The starting design is an 87-residue minibinder that rests mainly its second helix against a bacterial methylated-DNA--[protein]-cysteine S-methyltransferase. All structures and binding changes here are computed, not measured.

Target sequence: MFNIGGCSFPGVSRELPVSENYRKIWEVVRRIPPGKVATYGQVARLAGLGGQARMAGYALHAAPEEIGIPWHRVINARGQISLPRENGQYDLQKTLLEAEGIVFRNETVDLQRYRWRPEQENN

Starting binder sequence: MEKLLKLLKEHKEFKKLSEKVLQSLFKEKEDTKKEMEEKGYDPKETRRVVEEMEEESSVIGEAMFEKDIKMEVEIKREMERLRREQQ

Backbone model:
């Protein structure tokens, strides 16, 4: 969902403008390859915002749909989807990850197997 | 309407408190980093300590984000319930 179709409150959840920090987070998320996941804390750290996993969550929640970032590849540090089941976002994210070959066991992704490790990329 | 206003107030206060807590954790991390650098600690050791503090803050922040999203769902449901009652 990440702000798709009316999950926002009038005047409460969207008062702040899109910040440079949100754009840094979006650029990190864009780098996550298919079939891999990152945690919110990992994304924040790679964006230069170490310790600010909550901001990473909000940035993905606020991302305009048209920028097309792979928000579904970000999960929590327990290997679990953070989005609620009641609005369908949990099931959507799970379906997208399964389509990329990620296996859930007891609603949990094995981070040792699937976590994106950009430090091992040869750039 | 009374339930919606209560939910909105609780949400606003939760976000404000969460922001204060996370800002305090960020400042503590920055102060620790600066102190270690001033005392001449090995940069690798400073980085290790900072990363541990950052991981702790991230776990807390993830929980806050998850709760915030659940509160948003509750508020949306109450807004839809009231809209139906007005028809």
């Amino acid at each position: 969902m990440f702000n798709i179709g009316g999950c926002s409150f009038p005047g409460v959840s969207r008062e702040l403008p899109v910040s440079e920090n949100y754009r840094k987070i979006w650029e990190v998320v864009r780098r996550i390859p298919p079939g891999k996941v990152a945690t919110y804390g990992q994304v924040a750290r790679l964006a230069g915002l170490g310790g600010q996993a909550r901001m990473a969550g909000y940035a993905l929640h606020a991302a305009p749909e048209e920028i097309g970032i792979p928000w579904h590849r970000v999960i929590n540090a327990r290997g679990q989807i953070s989005l609620p089941r009641e609005n369908g976002q949990y099931d959507l994210q799970k379906t997208l990850l399964e389509a990329e070959g990620i296996v859930f066991r007891n609603e949990t992704v094995d981070l040792q197997r699937y976590r994106w490790r950009p430090e091992q990329e040869n750039n | 309407m009374e339930k919606l206003l209560k939910l909105l107030k609780e949400h606003k206060e939760f976000k404000k408190l969460s922001e204060k807590v996370l800002q305090s954790l960020f400042k503590e991390k920055e102060d620790t980093k600066k102190e270690m650098e001033e005392k001449g600690y090995d940069p690798k050791e400073t980085r290790r300590v900072v990363e541990e503090m950052e991981e702790e803050s991230s776990v807390i922040g993830e929980a806050m984000f998850e709760k915030d999203i659940k509160m948003e769902v509750e508020i949306k449901r109450e807004m839809e319930r009231l809209r139906r009652e007005q028809q």

Along the binder's second helix, Glu54 and Ser57 lie against the target's Gly50–Gly51 loop, while binder Glu62 and Glu66 hydrogen-bond to the target loop carrying Asn76. Binder Phe65 sits among target Tyr40, Arg54, Gly57, Tyr58 and His61, and the following turns reach target Pro84 and Glu86. From the binder's first helix, Glu19 and Leu22 meet target Arg54. Each round mutates the parent, the best binder so far.

In round 1, when Glu62→Ile + Asp68→Gln is put into the binder, predicted affinity falls sharply. The parent's Glu62 packs against target Tyr40, Asn76 and Ala77 and hydrogen-bonds to the Ala77 backbone, while its Asp68 hydrogen-bonds to target Tyr58. Isoleucine cannot make the backbone bond, but the variant has no reliable placement, and neither mutation can be singled out.

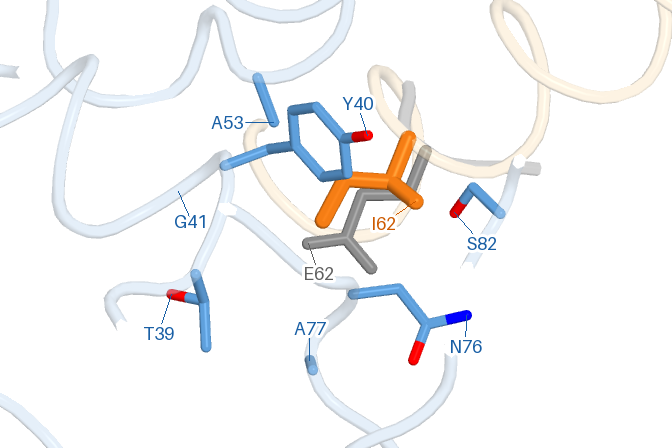
Glu62→Ile is overlaid on the parent's pose, with the old side chain gray, the new one orange, and target residues including Tyr40, Asn76 and Ala77 blue. These views use one predicted model apiece and draw its polar contacts as dashes; the description keeps to bonds found in a majority of the models.

In round 2, the Glu66→Lys variant loses much of its predicted affinity. Binder Glu66 hydrogen-bonds to target Asn76 and Ser82 and forms a salt bridge with target Arg78. The variant cannot be docked with confidence, plausibly because lysine reverses the charge and cannot accept hydrogen bonds.

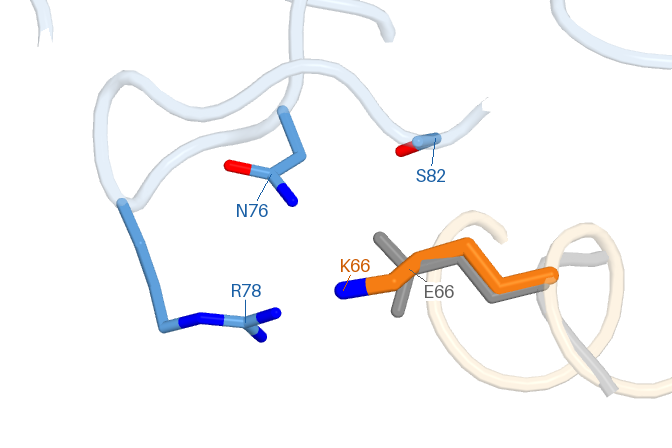
Glu66→Lys is overlaid on the parent's pose beside target Asn76, Arg78 and Ser82.

What Ser18→Asp + Glu66→Gln does in round 3 is greatly reduce modelled binding. Binder Ser18 only grazes target Arg54, whereas Glu66 is closely engaged. Glutamine keeps glutamate's length without its charge, which may matter, although the pose is uncertain and Asp18 could contribute.

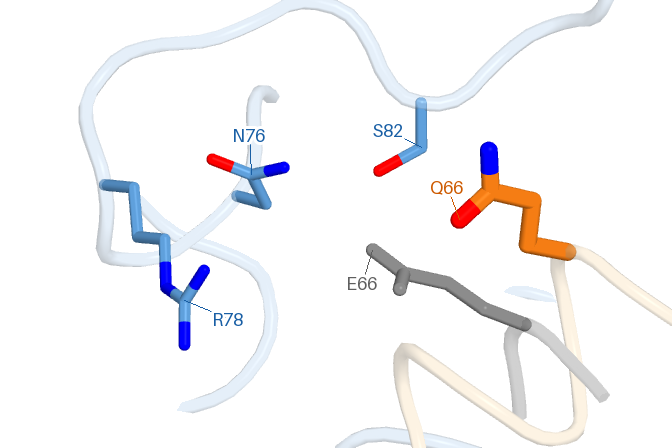
Glu66→Gln is shown with target Asn76, Arg78 and Ser82.

With Gly61→Tyr + Ile69→Thr in round 4, predicted affinity falls steeply. In the parent, Gly61 brushes target Arg54, and Ile69 rests on target His61 and Pro84. No dependable pose emerges. Tyrosine may crowd the interface, or the smaller, polar threonine may cover those rings poorly.

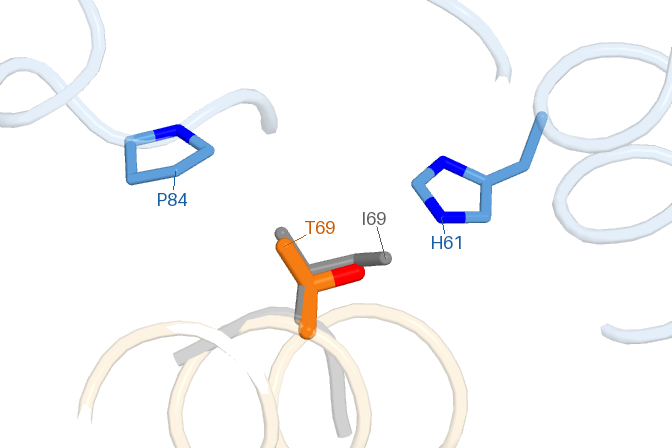
Ile69→Thr is overlaid on the parent's pose beside target His61 and Pro84.

The Ala63→Lys variant of round 5 gains predicted affinity and becomes the parent. Alanine has no persistent target contact, and lysine just reaches target Arg78. A glancing contact between like charges does not explain the gain.

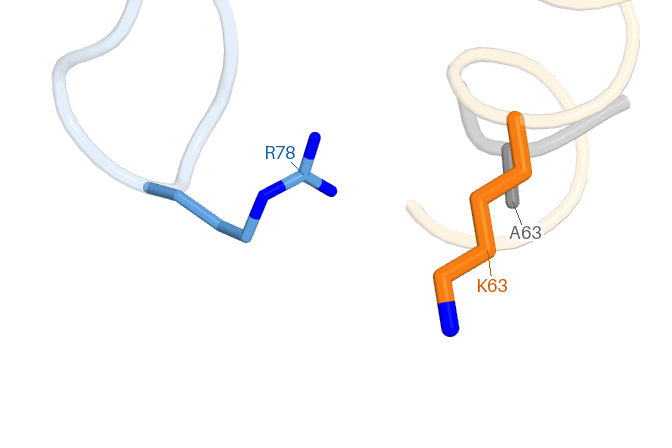
Ala63→Lys is shown with target Arg78.

In round 6, the effect of Lys29→Tyr + Glu66→Asp is to weaken computed binding severely. Binder Lys29 only skims target Gly50. Aspartate keeps the charge of Glu66 but may be too short to engage target Asn76, Arg78 and Ser82 together. With paired mutations and no trustworthy pose, this remains an inference.

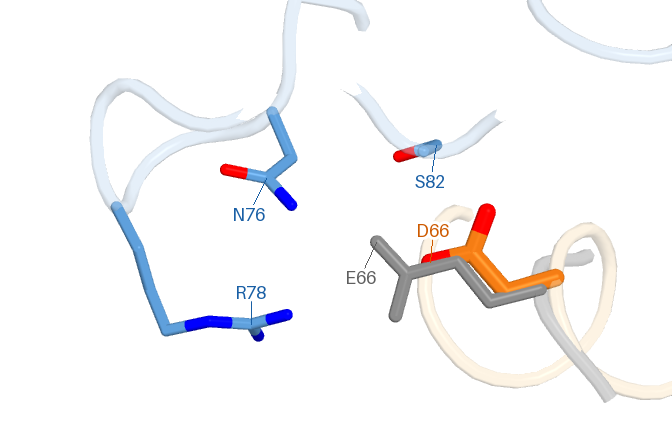
Glu66→Asp is overlaid on the parent's pose beside target Asn76, Arg78 and Ser82.

When Glu62→Met + Lys76→Ser enters the binder in round 7, predicted affinity drops sharply. Binder Lys76 has no lasting target contact, so the likelier cause is that methionine cannot replace the Glu62 hydrogen bond to target Ala77. The variant's placement is unresolved.

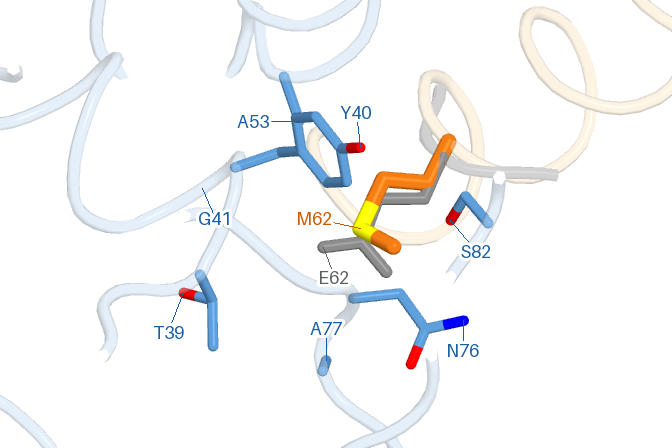
Glu62→Met is overlaid on the parent's pose near target Tyr40, Asn76 and Ala77.

In round 8, the Glu19→Asp variant gains modelled affinity and is carried forward with Lys63. Binder Glu19, salt-bridged to target Arg54 in the starting model, only brushes target Phe9, Pro10 and Arg54 in the parent. Asp19 forms the bridge, suggesting that the shorter side chain holds its carboxylate in a better position.

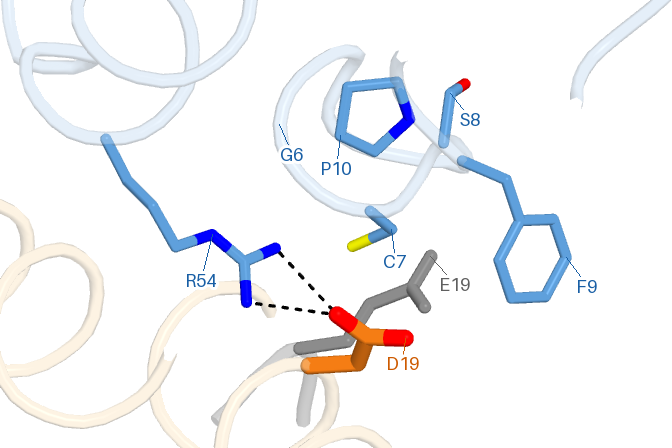
Glu19→Asp is shown with target Phe9, Pro10 and Arg54.

What Met64→Arg does in round 9 is leave predicted binding about as it was, so the parent stays. Both side chains make only marginal contact with target Arg54, which may be why the added charge matters little.

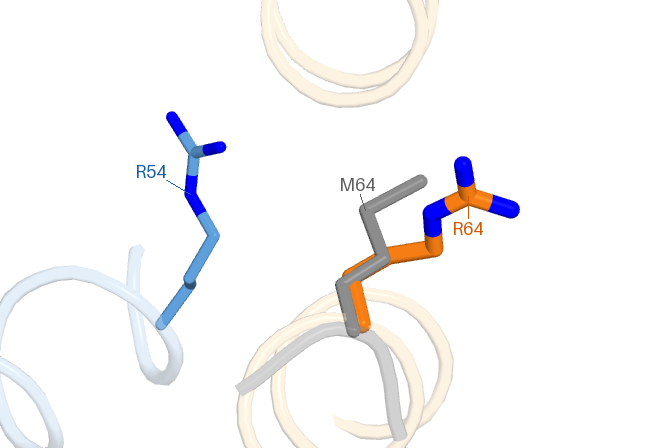
Met64→Arg is shown with target Arg54.

With Glu55→Leu + Glu62→Ser in round 10, expected affinity falls far below the parent's. Binder Glu55 makes no consistent target contact. Serine is probably too short to reproduce the contacts of Glu62 with target Tyr40, Asn76 and Ala77, though there is no reliable pose to confirm this.

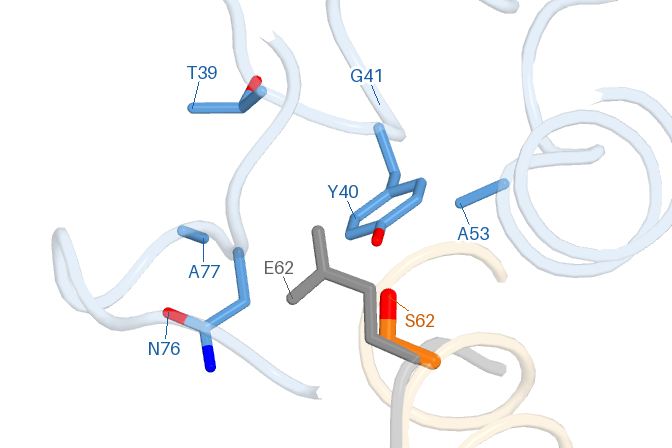
Glu62→Ser is shown with target Tyr40, Asn76 and Ala77.

The Phe65→Asn variant of round 11 suffers a large loss of predicted affinity. The parent's phenyl ring nestles among target Tyr40, Gly57, Tyr58 and His61. A small polar amide presumably cannot fill this largely aromatic site, and the binder is no longer placed with confidence.

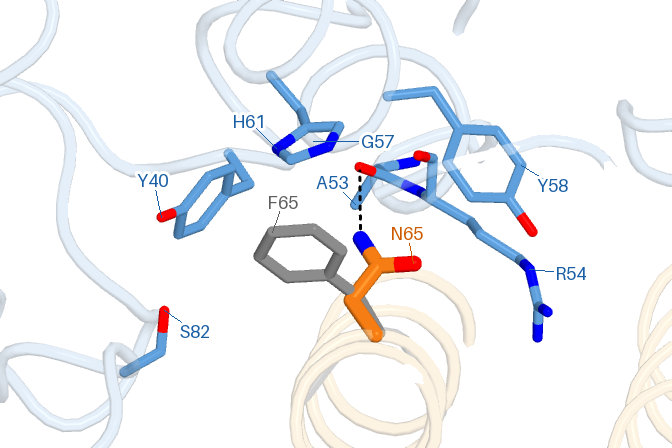
Phe65→Asn is shown with target Tyr40, Gly57, Tyr58 and His61.

In round 12, Ser58→Thr greatly reduces modelled binding. Serine lies against target Gly51, whereas threonine meets target Ala53. The pose shifts, and binder Glu62 loses its packing against target Ala77. The branched side chain may fit poorly so close to the target backbone.

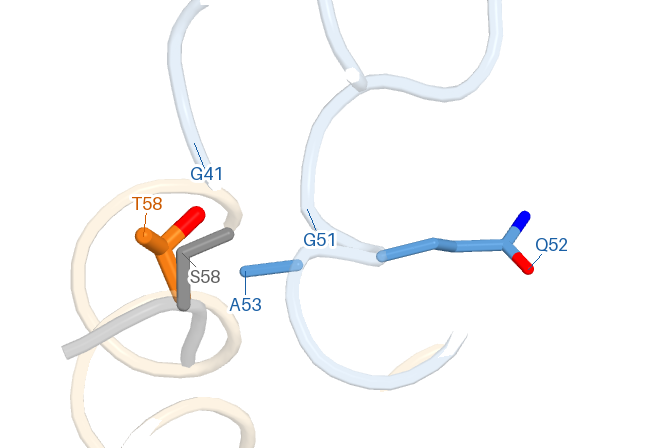
Ser58→Thr is shown with target Gly41, Gly51, Gln52 and Ala53.

When Phe26→Met + Ile69→Met is introduced in round 13, predicted affinity rises, and both mutations join the parent. Binder Met26 reaches target Gln52, where phenylalanine had no stable contact. Binder Met69 keeps isoleucine's contacts with target His61 and Pro84, and binder Phe65 gains packing against target Ser82 and Leu83. Flexible methionines may let the helices settle more closely, but the credit cannot be divided.

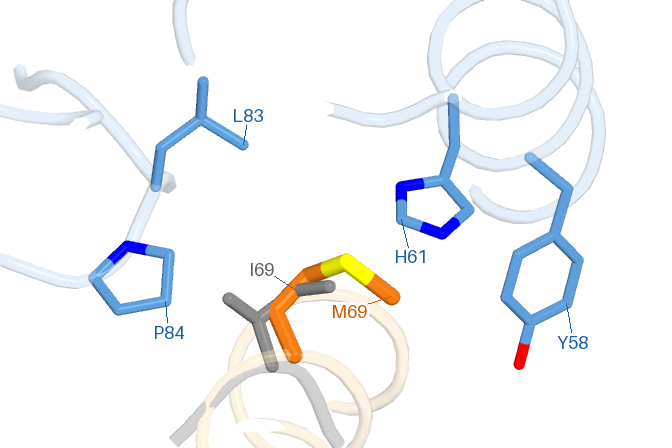
Ile69→Met is shown with target Tyr58, His61, Leu83 and Pro84.

In round 14, the Glu54→Asp + Glu62→Ser variant loses a great deal of computed affinity. Binder Asp54 retains the contacts with target Gly50 and Gly51. Binder Ser62, however, loses the hydrogen bond to target Ala77 and only grazes target Tyr40, Ala53 and Asn76. Binder Phe65 also parts from target Ser82 and Leu83, and binder Val73 from target Asn87, suggesting that the interface loosens along the helix.

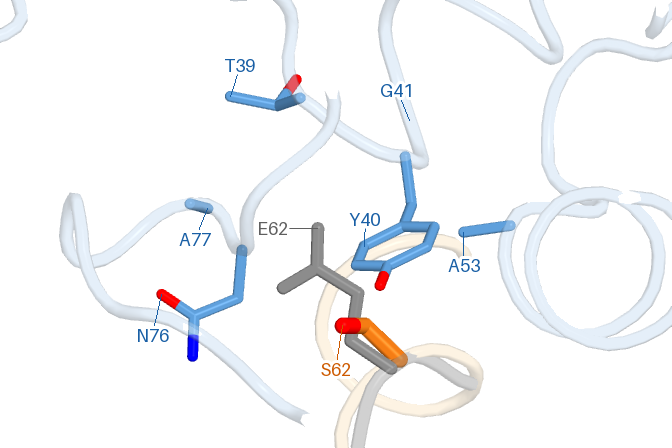
Glu62→Ser is shown with target Tyr40, Ala53, Asn76 and Ala77.

What Arg77→Met does in round 15 is leave predicted binding essentially unchanged, and it is not adopted. Arginine lies against target Glu86, while methionine has no regular partner, so this peripheral contact appears dispensable.

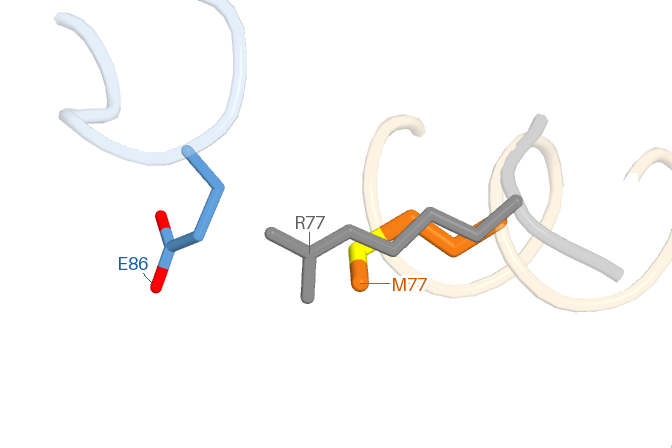
Arg77→Met is shown with target Glu86.

With Val59→Ala + Ile75→Val in round 16, modelled affinity holds, and the parent is retained. The smaller side chains give up a faint contact with target Ala77 and packing against target Phe9, respectively. Binder Ser58 gains a hydrogen bond to the target Ala53 backbone. Either the losses are minor or the new bond offsets them.

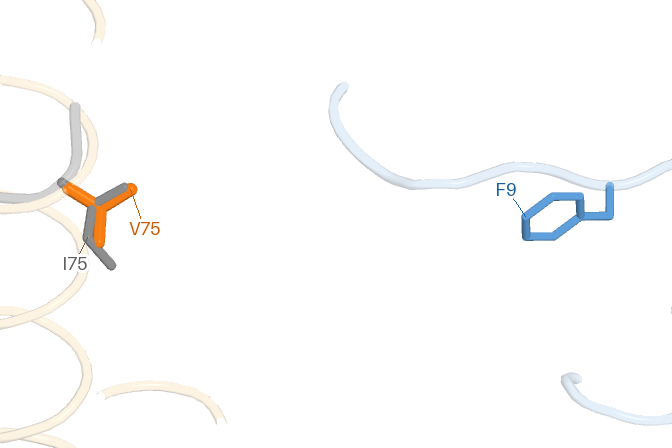
Ile75→Val is shown with target Phe9.

The Glu66→Asp + Lys76→Glu variant of round 17 loses much of its predicted affinity. Binder Asp66 keeps the hydrogen bond to target Ser82 but loses the one to target Asn76, consistent with insufficient reach. Binder residue 76 skims target Cys7 and Phe9 before, and only Phe9 after. The binder shifts, separating its Phe65 from target Ser82 and Leu83 and its Met69 from target His61.

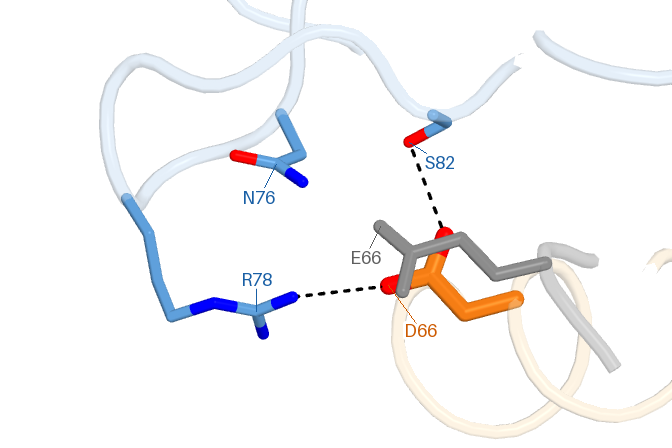
Glu66→Asp is shown with target Asn76, Arg78 and Ser82.

In round 18, Met26→Gln + Ser58→Asp leaves computed binding roughly level and is not carried forward. Binder Ser58 touches the target only lightly in this parent, whereas Asp58 packs against target Gly41, Gly51 and Ala53 and hydrogen-bonds to the backbone of target Gly51, Gln52 and Ala53. Binder Gln26 loses methionine's contact with target Gln52, so the effects may cancel.

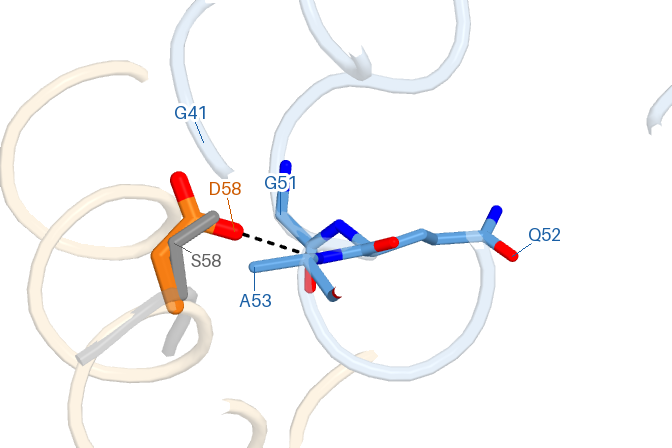
Ser58→Asp is shown with target Gly41, Gly51, Gln52 and Ala53.

When Ser58→Tyr is put into the binder in round 19, predicted affinity falls steeply. The space beside target Gly41 and Gly51–Ala53 accepts serine or aspartate but is probably too tight for an aromatic ring. The variant yields no convincing pose.

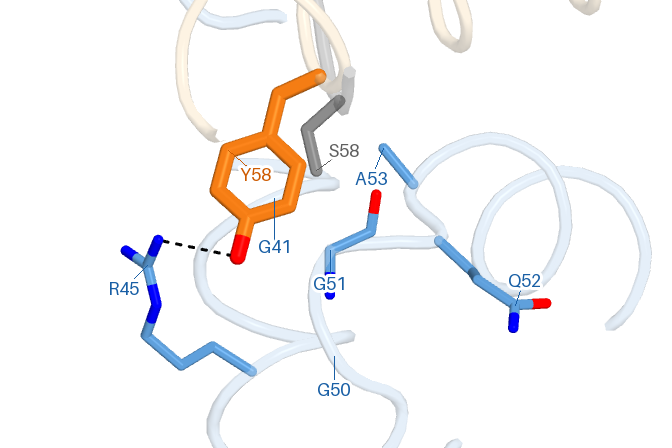
Ser58→Tyr is shown with target Gly41, Arg45 and Gly50–Ala53.

The best design is that of round 13, carrying Glu19→Asp + Phe26→Met + Ala63→Lys + Ile69→Met. Its interface is confidently modelled, and it is predicted to bind far better than the starting design.

Final binder sequence: MEKLLKLLKEHKEFKKLSDKVLQSLMKEKEDTKKEMEEKGYDPKETRRVVEEMEEESSVIGEKMFEKDMKMEVEIKREMERLRREQQ

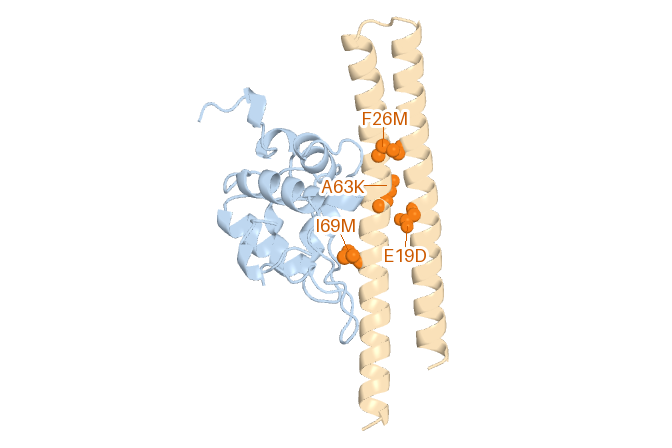
The final complex is shown with the target pale blue, the binder pale orange and the side chains that differ from the start as orange spheres.

Against this target, the predictions favor a binder helix presenting Glu62, Phe65 and Glu66. The aromatic ring occupies the site around target Tyr40, Gly57 and Tyr58, and the long acidic side chains hydrogen-bond to target Ala77, Asn76 and Ser82. Single mutations support the roles of binder positions 65 and 66, while the evidence for 62 is consistent but comes only from paired changes. Around this core, the predictions favor a short acid at binder position 19 facing target Arg54, methionines at 26 and 69 taken together, and lysine at 63, for reasons the contacts leave unclear. Binder positions 59, 64, 75 and 77 tolerate the substitutions tried. The predictions argue against shortening either core glutamate or removing its negative charge, replacing Phe65 with a small polar residue, and placing a β-branched or bulky side chain at binder position 58.